This site on the ferrous iron transporter FeoA-like domain-containing protein mixes oily side chains with positively charged ones, spread over a strand edge and neighbouring helices. The problem for a binder is to cover such a surface while compensating the polar groups that it takes away from water. Every structure and effect described here was predicted, with no input from binding measurements.

Target sequence: MKIPLSEVKKGETVKVNCVSCGFGLIKRLSSLGLYNGSDIKVIKNDSRGPLILKVLNSKIAIGRGQARKIIVEK

Starting minibinder, 85 residues: GKKVEVELTQDDLDLIDEDELLIIIIFDDGDPIAMIFMKMDKEKNIKTLYAYQLKDDKMTKVPVEVVEEKREGDKVNLRLRAEIN

Structure prediction before any mutation:
């Protein structure tokens, strides 16, 4: 099931599915261990502020408006 | 240049462990245009801060700075600014 990242609840784990391929971003994230099919855990998804994600050994902050455009697979 | 800013409140910072890498991805109309990399110590002092501009499938290091640090007791709020071309 494919949903926007902004709709994933706190504590849920989803898989990366690149929908808007910026080749440079995917390449950079791959060097950090995040590639298509990688697990992302949503650590924070409040009504305010960025989404905070856990990926491998790092945390990633993404603005809510942008998270609506990132499709992940539940 | 163009300046991009992000704010991280105490609620955000509490989720980031000591010496853990935080990657802040900044978008412009759906496109990732910059990344800010940060690590903090136990007291939420910044130990590492650097940024890259993402343009034409290239990453170019750009200046980044703390433009506001508000501390109130144990609560910390940060505002960061990166300068891109």
């Amino acid at each position: 099931m494919k949903i926007p990242l902004s709709e994933v609840k706190k504590g849920e784990t989803v898989k990366v599915n690149c929908v808007s391929c910026g080749f440079g971003l995917i390449k950079r994230l791959s060097s950090l261990g995040l590639y298509n099919g990688s697990d992302i855990k949503v650590i924070k998804n409040d009504s305010r502020g960025p989404l905070i994600l856990k990926v491998l050994n790092s945390k990633i902050a993404i603005g809510r408006g942008q998270a609506r455009k990132i499709i992940v697979e539940k | 240049g163009k300046k991009v800013e992000v704010e991280l409140t105490q609620d955000d910072l509490d989720l980031i462990d000591e010496d853990e890498l935080l990657i802040i991805i900044i978008f412009d109309d759906g496109d990732p245009i910059a990344m800010i990399f940060m690590k903090m110590d136990k007291e939420k002092n910044i130990k590492t801060l650097y940024a890259y501009q993402l343009k034409d499938d290239k990453m170019t290091k750009v200046p980044v700075e703390v433009v506001e640090e508000k501390r109130e007791g144990d609560k910390v709020n940060l505002r960061l600014r990166a300068e891109i071309n």

In the starting model, binder Leu21, Ile23 and Ile25 paired through backbone hydrogen bonds with the target strand at Lys59 and Ala61. Binder Leu15 rested against target Ile43, Lys44 and Ile52, while binder Asp12, Glu20 and Asp29 formed salt bridges with target Lys44, Lys59 and Lys69, respectively. A script chose the swaps, all in the binder. Each variant was built on, and compared with, the best design so far, called the incumbent.

## Lys61Glu

Lys61Glu scored about level with the starting design and was not kept. Neither side chain at this position in the binder's fifth strand made a lasting contact with the target, which probably explains why a charge reversal mattered so little.

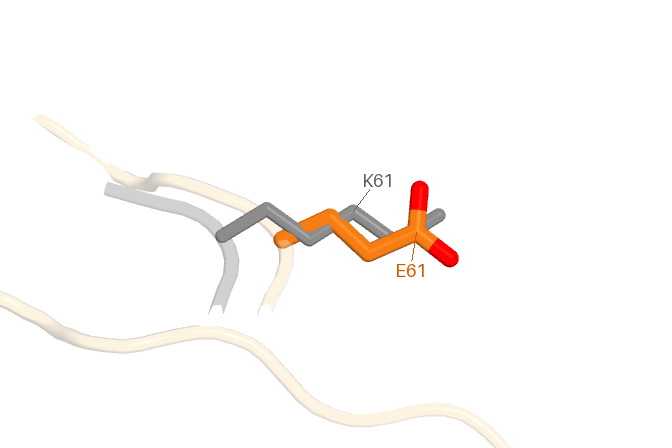
Lys61Glu, with the old side chain gray and the new one orange; target residues, blue in close-ups, are too distant to appear here. Here and below, any dashes link polar atoms that lie close in one sampled model; the text follows the consensus of the predictions, so the two can differ.

## Glu20Lys

With Glu20Lys, predicted affinity fell sharply. The loop glutamate had lain against target Lys59 and formed a salt bridge with it, whereas the variant had no reliable binding pose. The likely cause was that an attraction between opposite charges became a repulsion between lysines.

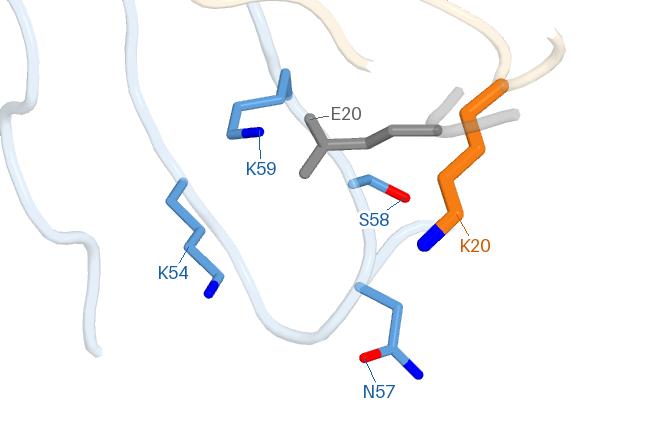
Glu20Lys with target Lys54, Asn57, Ser58 and Lys59.

## Asp17Asn + Leu21Ile

Asp17Asn + Leu21Ile was a poorer predicted binder than the incumbent. Binder loop position 17 only grazed target Lys59 before and after. Binder Leu21 had shared a backbone hydrogen bond with that lysine, but Ile21 hardly reached it. Isoleucine branches close to the backbone and may have disturbed the loop's geometry, although the lost negative charge could also have contributed.

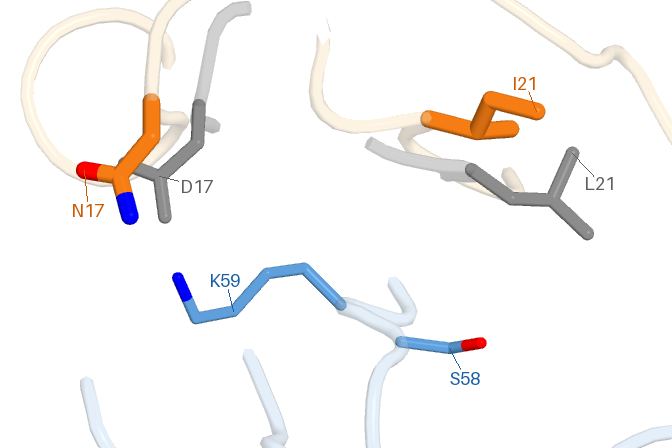
Asp17Asn + Leu21Ile with target Ser58 and Lys59.

## Leu22Lys + Leu54Ile

Leu22Lys + Leu54Ile scored far below the incumbent. Leu22, in the binder's second strand, had nestled against target Lys59 and Ile60, while Leu54, in its fourth, had no persistent contact. The variant could not be placed with confidence. Trading hydrophobic packing for a positive charge beside a target lysine is a plausible cause, but neither swap was tested alone.

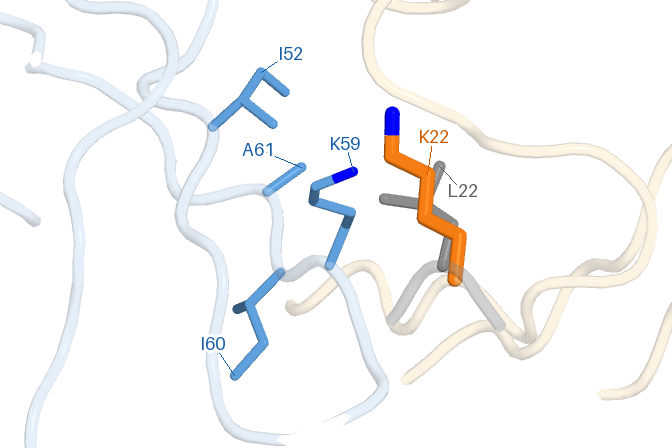
Leu22Lys, laid onto the earlier design's pose, with target Ile52, Lys59, Ile60 and Ala61.

## Val6Pro + Asp17Glu

Val6Pro + Asp17Glu outperformed the starting design in silico and became the incumbent. Both positions lay in binder loops. Position 6 had no stable target contact in either form, and Glu17 gave up the faint touch of Asp17 on target Lys59. The contacts do not explain the gain.

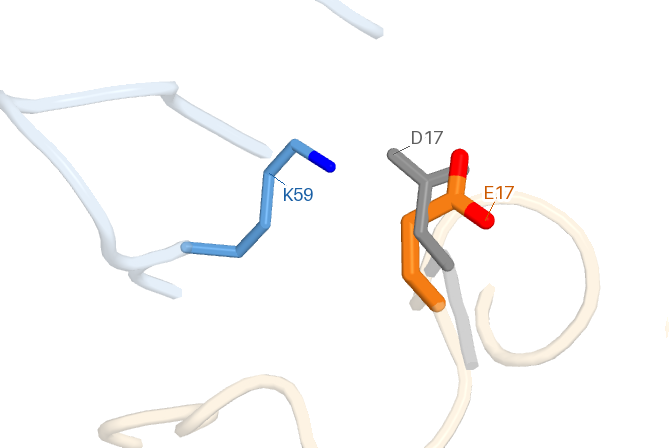
Asp17Glu with target Lys59.

## Met40Leu

Met40Leu left predicted affinity essentially unchanged and was not carried forward. Neither residue, in the binder's third strand, engaged the target steadily. Binder Phe37 picked up a contact with target Leu32, without evident benefit.

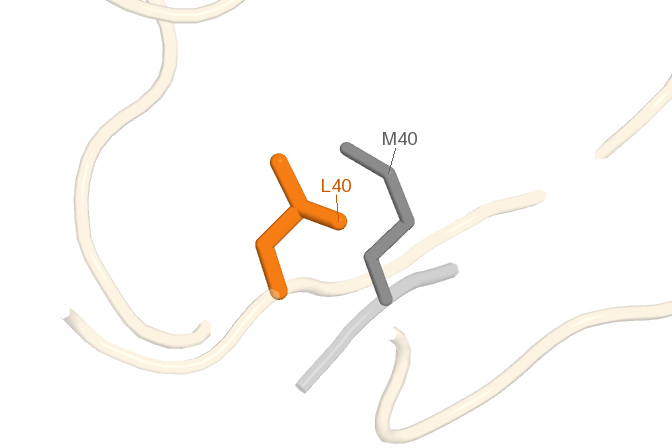
Met40Leu, with no target residue near enough to draw.

## Leu8Ile + Ile25Val

The predicted effect of Leu8Ile + Ile25Val was negative. In the binder's second strand, Val25 kept the backbone hydrogen bond to target Ala61 but lost the isoleucine's packing against target Leu25 and Ile60. Binder loop position 8 lost a marginal contact with target Pro50. Elsewhere, binder Ile23 replaced Leu22 against target Ile60, and the salt bridge from binder Asp29 to target Lys69 disappeared. Valine may have covered the hydrophobic patch less well, though its effect was not isolated.

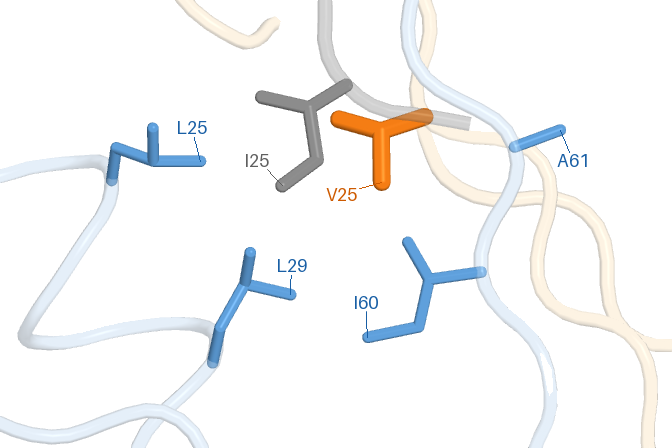
Ile25Val with target Leu25, Leu29, Ile60 and Ala61.

## Ile16Thr + Phe37Gln

Ile16Thr + Phe37Gln underperformed badly in silico. Binder Ile16, in a loop, had leaned on target Lys59, and binder Phe37, in the third strand, on target Arg28. No dependable pose remained. Lysine and arginine have hydrocarbon stems beneath their charged tips, and more polar partners may have covered these poorly. Either swap, or both, could have been responsible.

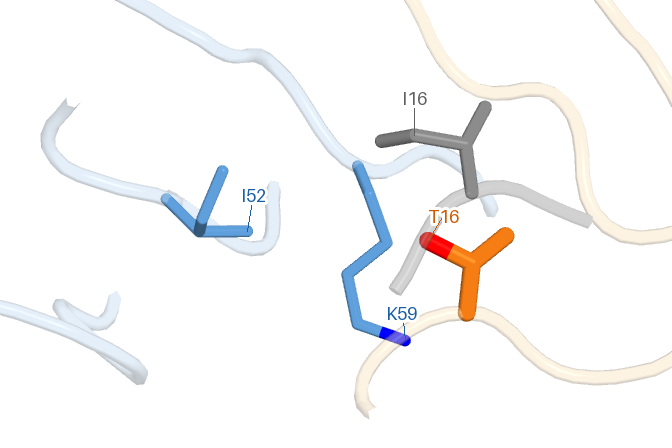
Ile16Thr with target Ile52 and Lys59.

## Leu15Tyr + Glu20Tyr

Leu15Tyr + Glu20Tyr gave a much poorer predicted binder. Leu15, in the binder's first helix, had fitted against target Ile43, Lys44 and Ile52, and binder Glu20 had paired with the charge of target Lys59. The new pose was too uncertain to read. Tyrosine cannot supply that salt bridge, and it may also have been too bulky for the leucine's place.

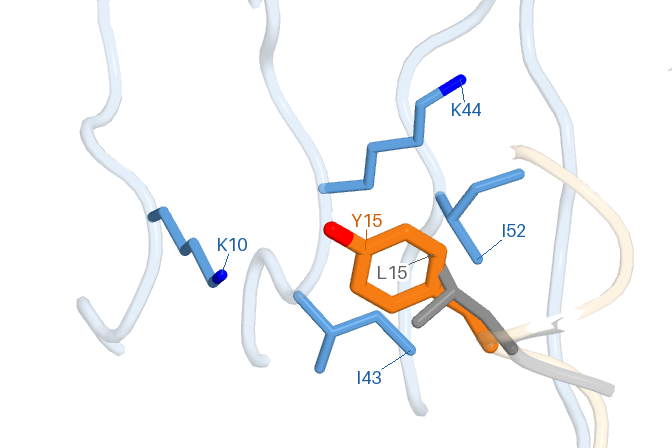
Leu15Tyr with target Lys10, Ile43, Lys44 and Ile52.

## Leu8Asn + Leu15Asp

Predicted affinity fell with Leu8Asn + Leu15Asp. The binder shifted, and its Asn8 met target Gly49 and Pro50 and hydrogen-bonded to the backbone of target Arg64. Binder Asp15 retained target Ile43 and the backbone hydrogen bond to target Lys59, but lost Lys44 and Ile52. Binder Asp12 also left target Pro50, and binder Asp29 lost its salt bridge to target Lys69. The new contacts apparently did not repay these losses, which included much of the leucine's hydrophobic fit.

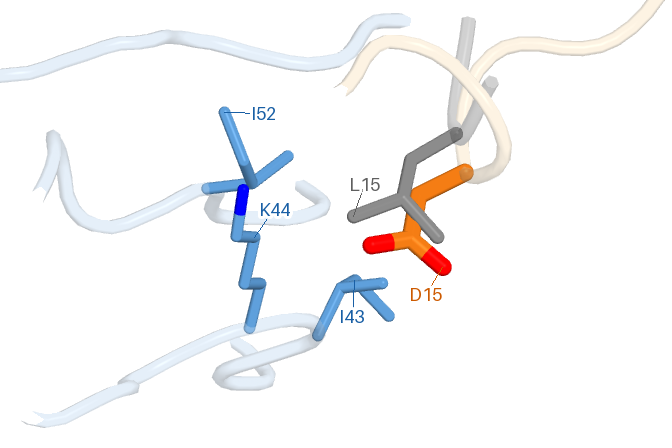
Leu15Asp with target Ile43, Lys44 and Ile52.

## Leu15Thr + Glu20Phe

Leu15Thr + Glu20Phe had a strongly negative predicted effect, and no trustworthy pose emerged. Threonine offers less hydrocarbon than leucine to target Ile43 and Ile52, and phenylalanine has no charge for target Lys59. The swaps cannot be separated, but the result matched the other variants lacking binder Glu20.

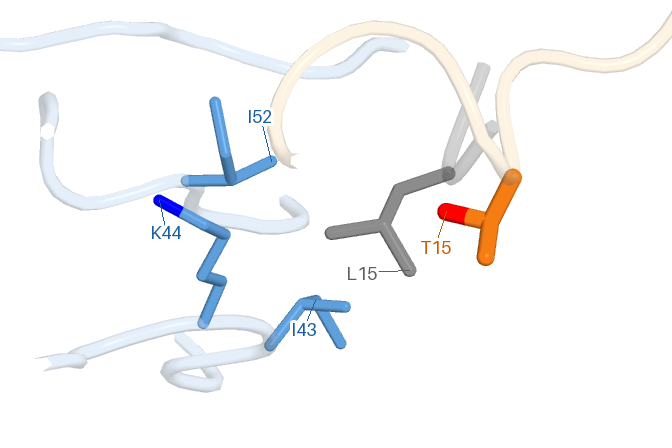
Leu15Thr, laid onto the earlier design's pose, with target Ile43, Lys44 and Ile52.

## Ile23Ser + Ile25Ser

For Ile23Ser + Ile25Ser, predicted affinity fell steeply. In the incumbent, binder Ile23 touched target Leu32 and binder Ile25 covered target Leu25 and Ile60, while their backbones paired with target Lys59 and Ala61. The variant's placement was uncertain. Serine can in principle make the same backbone bonds, so the loss suggests that strand pairing needed support from nonpolar side chains.

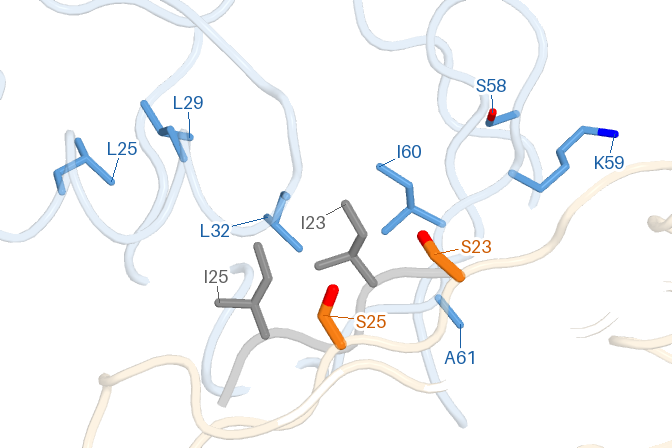
Ile23Ser + Ile25Ser with target Leu25, Leu29, Leu32 and Ser58 through Ala61.

## Phe37Tyr

The predicted effect of Phe37Tyr was neutral, and the incumbent stayed. The phenylalanine had rested on target Arg28, whereas the tyrosine held no consistent contact. That interaction therefore seemed dispensable, at least while an aromatic ring remained in this part of the third strand.

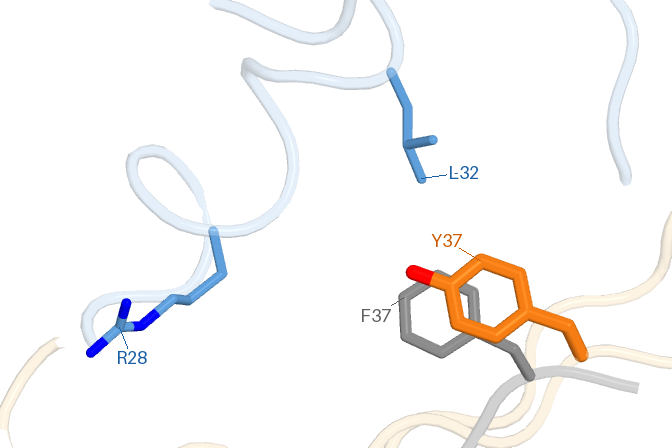
Phe37Tyr with target Arg28 and Leu32.

## Asp11Lys + Ile25Pro

Asp11Lys + Ile25Pro scored above the incumbent and replaced it. Binder Pro25, which has no backbone amide hydrogen, lost the hydrogen bond to target Ala61 yet stayed against target Leu25 and Ile60. Valine had done the reverse, hinting that packing counted for more here than the bond. In the binder's first helix, Lys11 brushed target Lys44, as the aspartate had, and now also target Asp46.

Elsewhere, binder Glu20 gained a salt bridge to target Lys54, and binder Met35 and Phe37 reached target Leu29 and Leu32, respectively. The bridge from binder Asp29 to target Lys69 was lost. Neither swap can take sole credit.

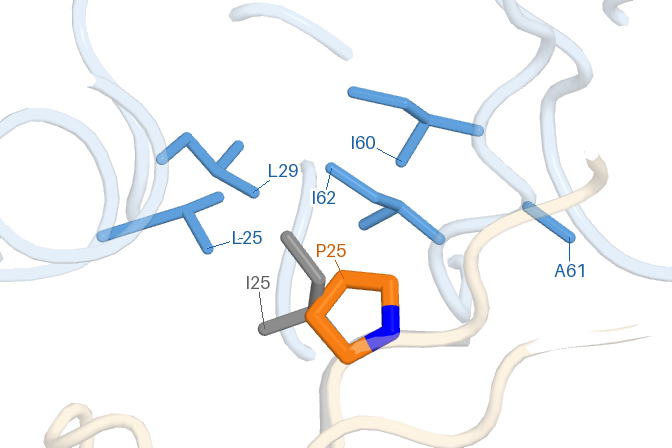
Ile25Pro with target Leu25, Leu29, Ile60, Ala61 and Ile62.

## Leu21Glu + Gly30Asp

Leu21Glu + Gly30Asp performed on a par with the incumbent in silico, and neither loop swap was kept. Binder Glu21 preserved the backbone bond to target Lys59 and added a hydrogen bond to target Ser58. Binder Asp30 formed a salt bridge with target Lys69, which the glycine had only skimmed. Binder Asp29 and Pro32 gained contacts with target Gln66 and Arg28, and binder Met35 moved from target Leu29 to Leu32. The cost of removing water from the new charges may have offset their interactions.

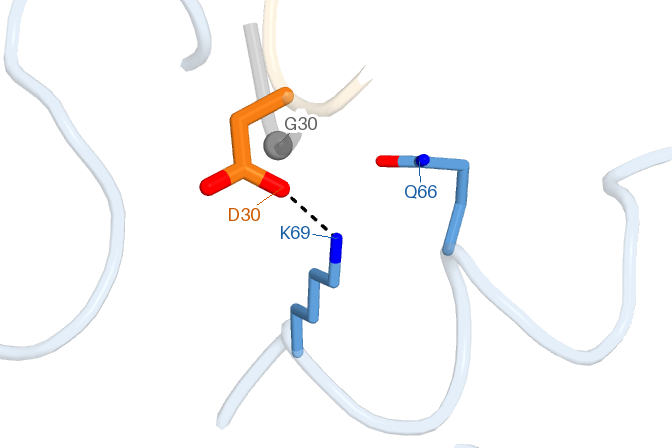
Gly30Asp with target Gln66 and Lys69.

## Pro32Arg

Pro32Arg scored about the same as the incumbent and was set aside. The proline, in the binder's third strand, had sat against target Gly24 and Leu25, while the arginine scarcely met target Arg28. Other contacts were redistributed, perhaps in compensation. Binder Phe27 and Asp28 took over from Leu54 at target Arg28, binder Pro25 replaced Phe37 at target Leu32, and binder Met35 left target Leu29.

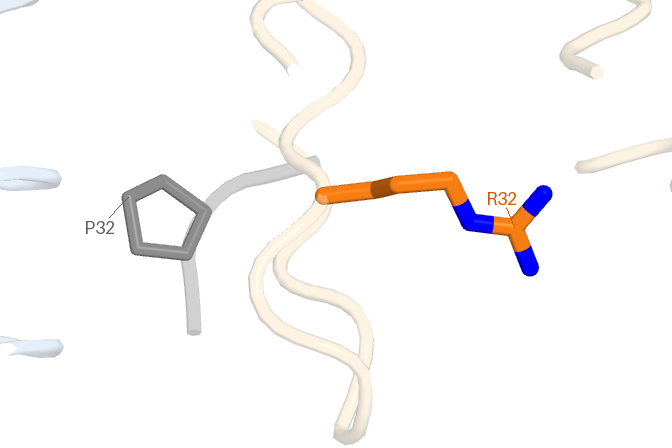
Pro32Arg, with the old binder laid onto the new pose and no target residue near enough to draw.

## Asp19Asn

Predicted affinity rose with Asp19Asn, which became the incumbent. This binder loop position made no sustained target contact with either side chain. Elsewhere, binder Leu21 gained packing against target Leu34 and binder Met59 against target Leu32, while binder Met35 lost target Leu29. The benefit was presumably indirect, perhaps because the loop settled differently without that charge.

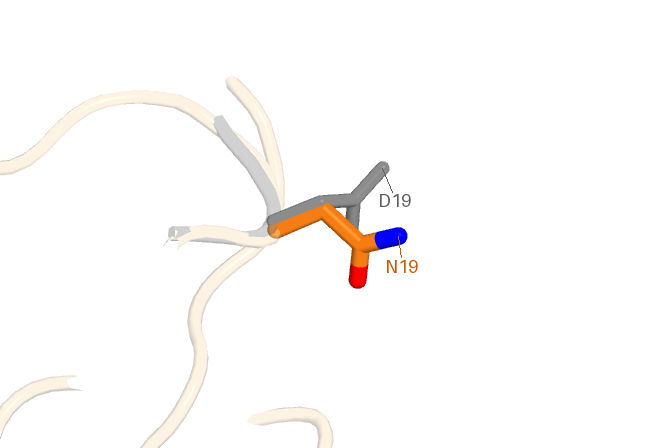
Asp19Asn, with no target residue close enough to show.

## Leu54Met

Leu54Met scored below the incumbent and was dropped. Both side chains, in the binder's fourth strand, lay against target Arg28. However, binder Leu21 and Met59 lost their contacts with target Leu34 and Leu32, while binder Phe27 and Met35 gained target Leu25 and Leu29. This exchange may have been unfavorable, since the contact at the swapped position does not itself explain the result.

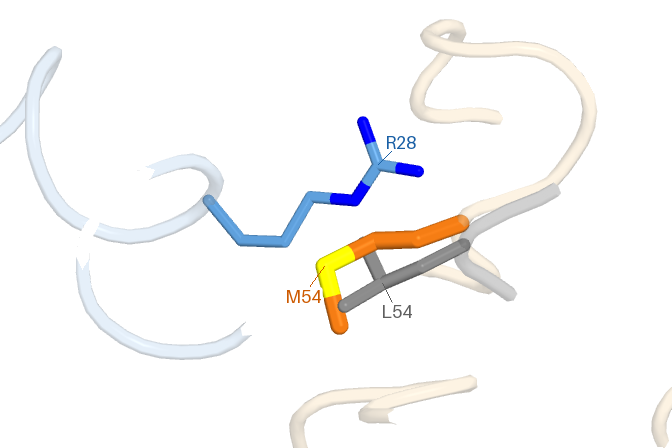
Leu54Met with target Arg28.

## The resulting design

The best design overall carried Val6Pro + Asp11Lys + Asp17Glu + Asp19Asn + Ile25Pro. It was a far better predicted binder than the start, with a confidently modelled interface.

Final sequence: GKKVEPELTQKDLDLIEENELLIIPIFDDGDPIAMIFMKMDKEKNIKTLYAYQLKDDKMTKVPVEVVEEKREGDKVNLRLRAEIN

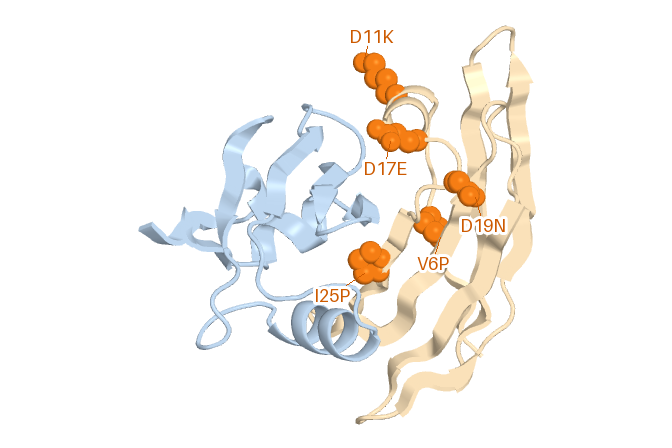
The whole final complex, with the target pale blue, the binder pale orange and side chains that differ from the start as orange spheres.

## What this target wants

The predictions favored a binder whose residues 21 and 23 paired through the backbone with target Lys59 and Ala61, surrounded by nonpolar side chains. Binder Leu15 covered target Ile43 and Ile52, binder Ile16 and Leu22 lay along target Lys59, and binder Ile23 and Pro25 met target Ile60, with the proline also reaching target Leu25. The clearest charge preference was for an acidic residue at binder position 20, facing target Lys54 and Lys59. Binder Asp12 bridged to target Lys44 but was never varied. Single swaps also favored asparagine over aspartate at binder position 19, and leucine over methionine at 54.

The predictions argued against lysine at binder position 20. On the less certain evidence of paired swaps, they also disfavored aromatics there, polar or charged replacements at 15, 16, 22 and 23, isoleucine at 21, and valine or serine at 25. Extra polar contacts with target Ser58 and Lys69 brought no predicted gain, so the computed priority was to preserve the hydrophobic cover and the glutamate beside it.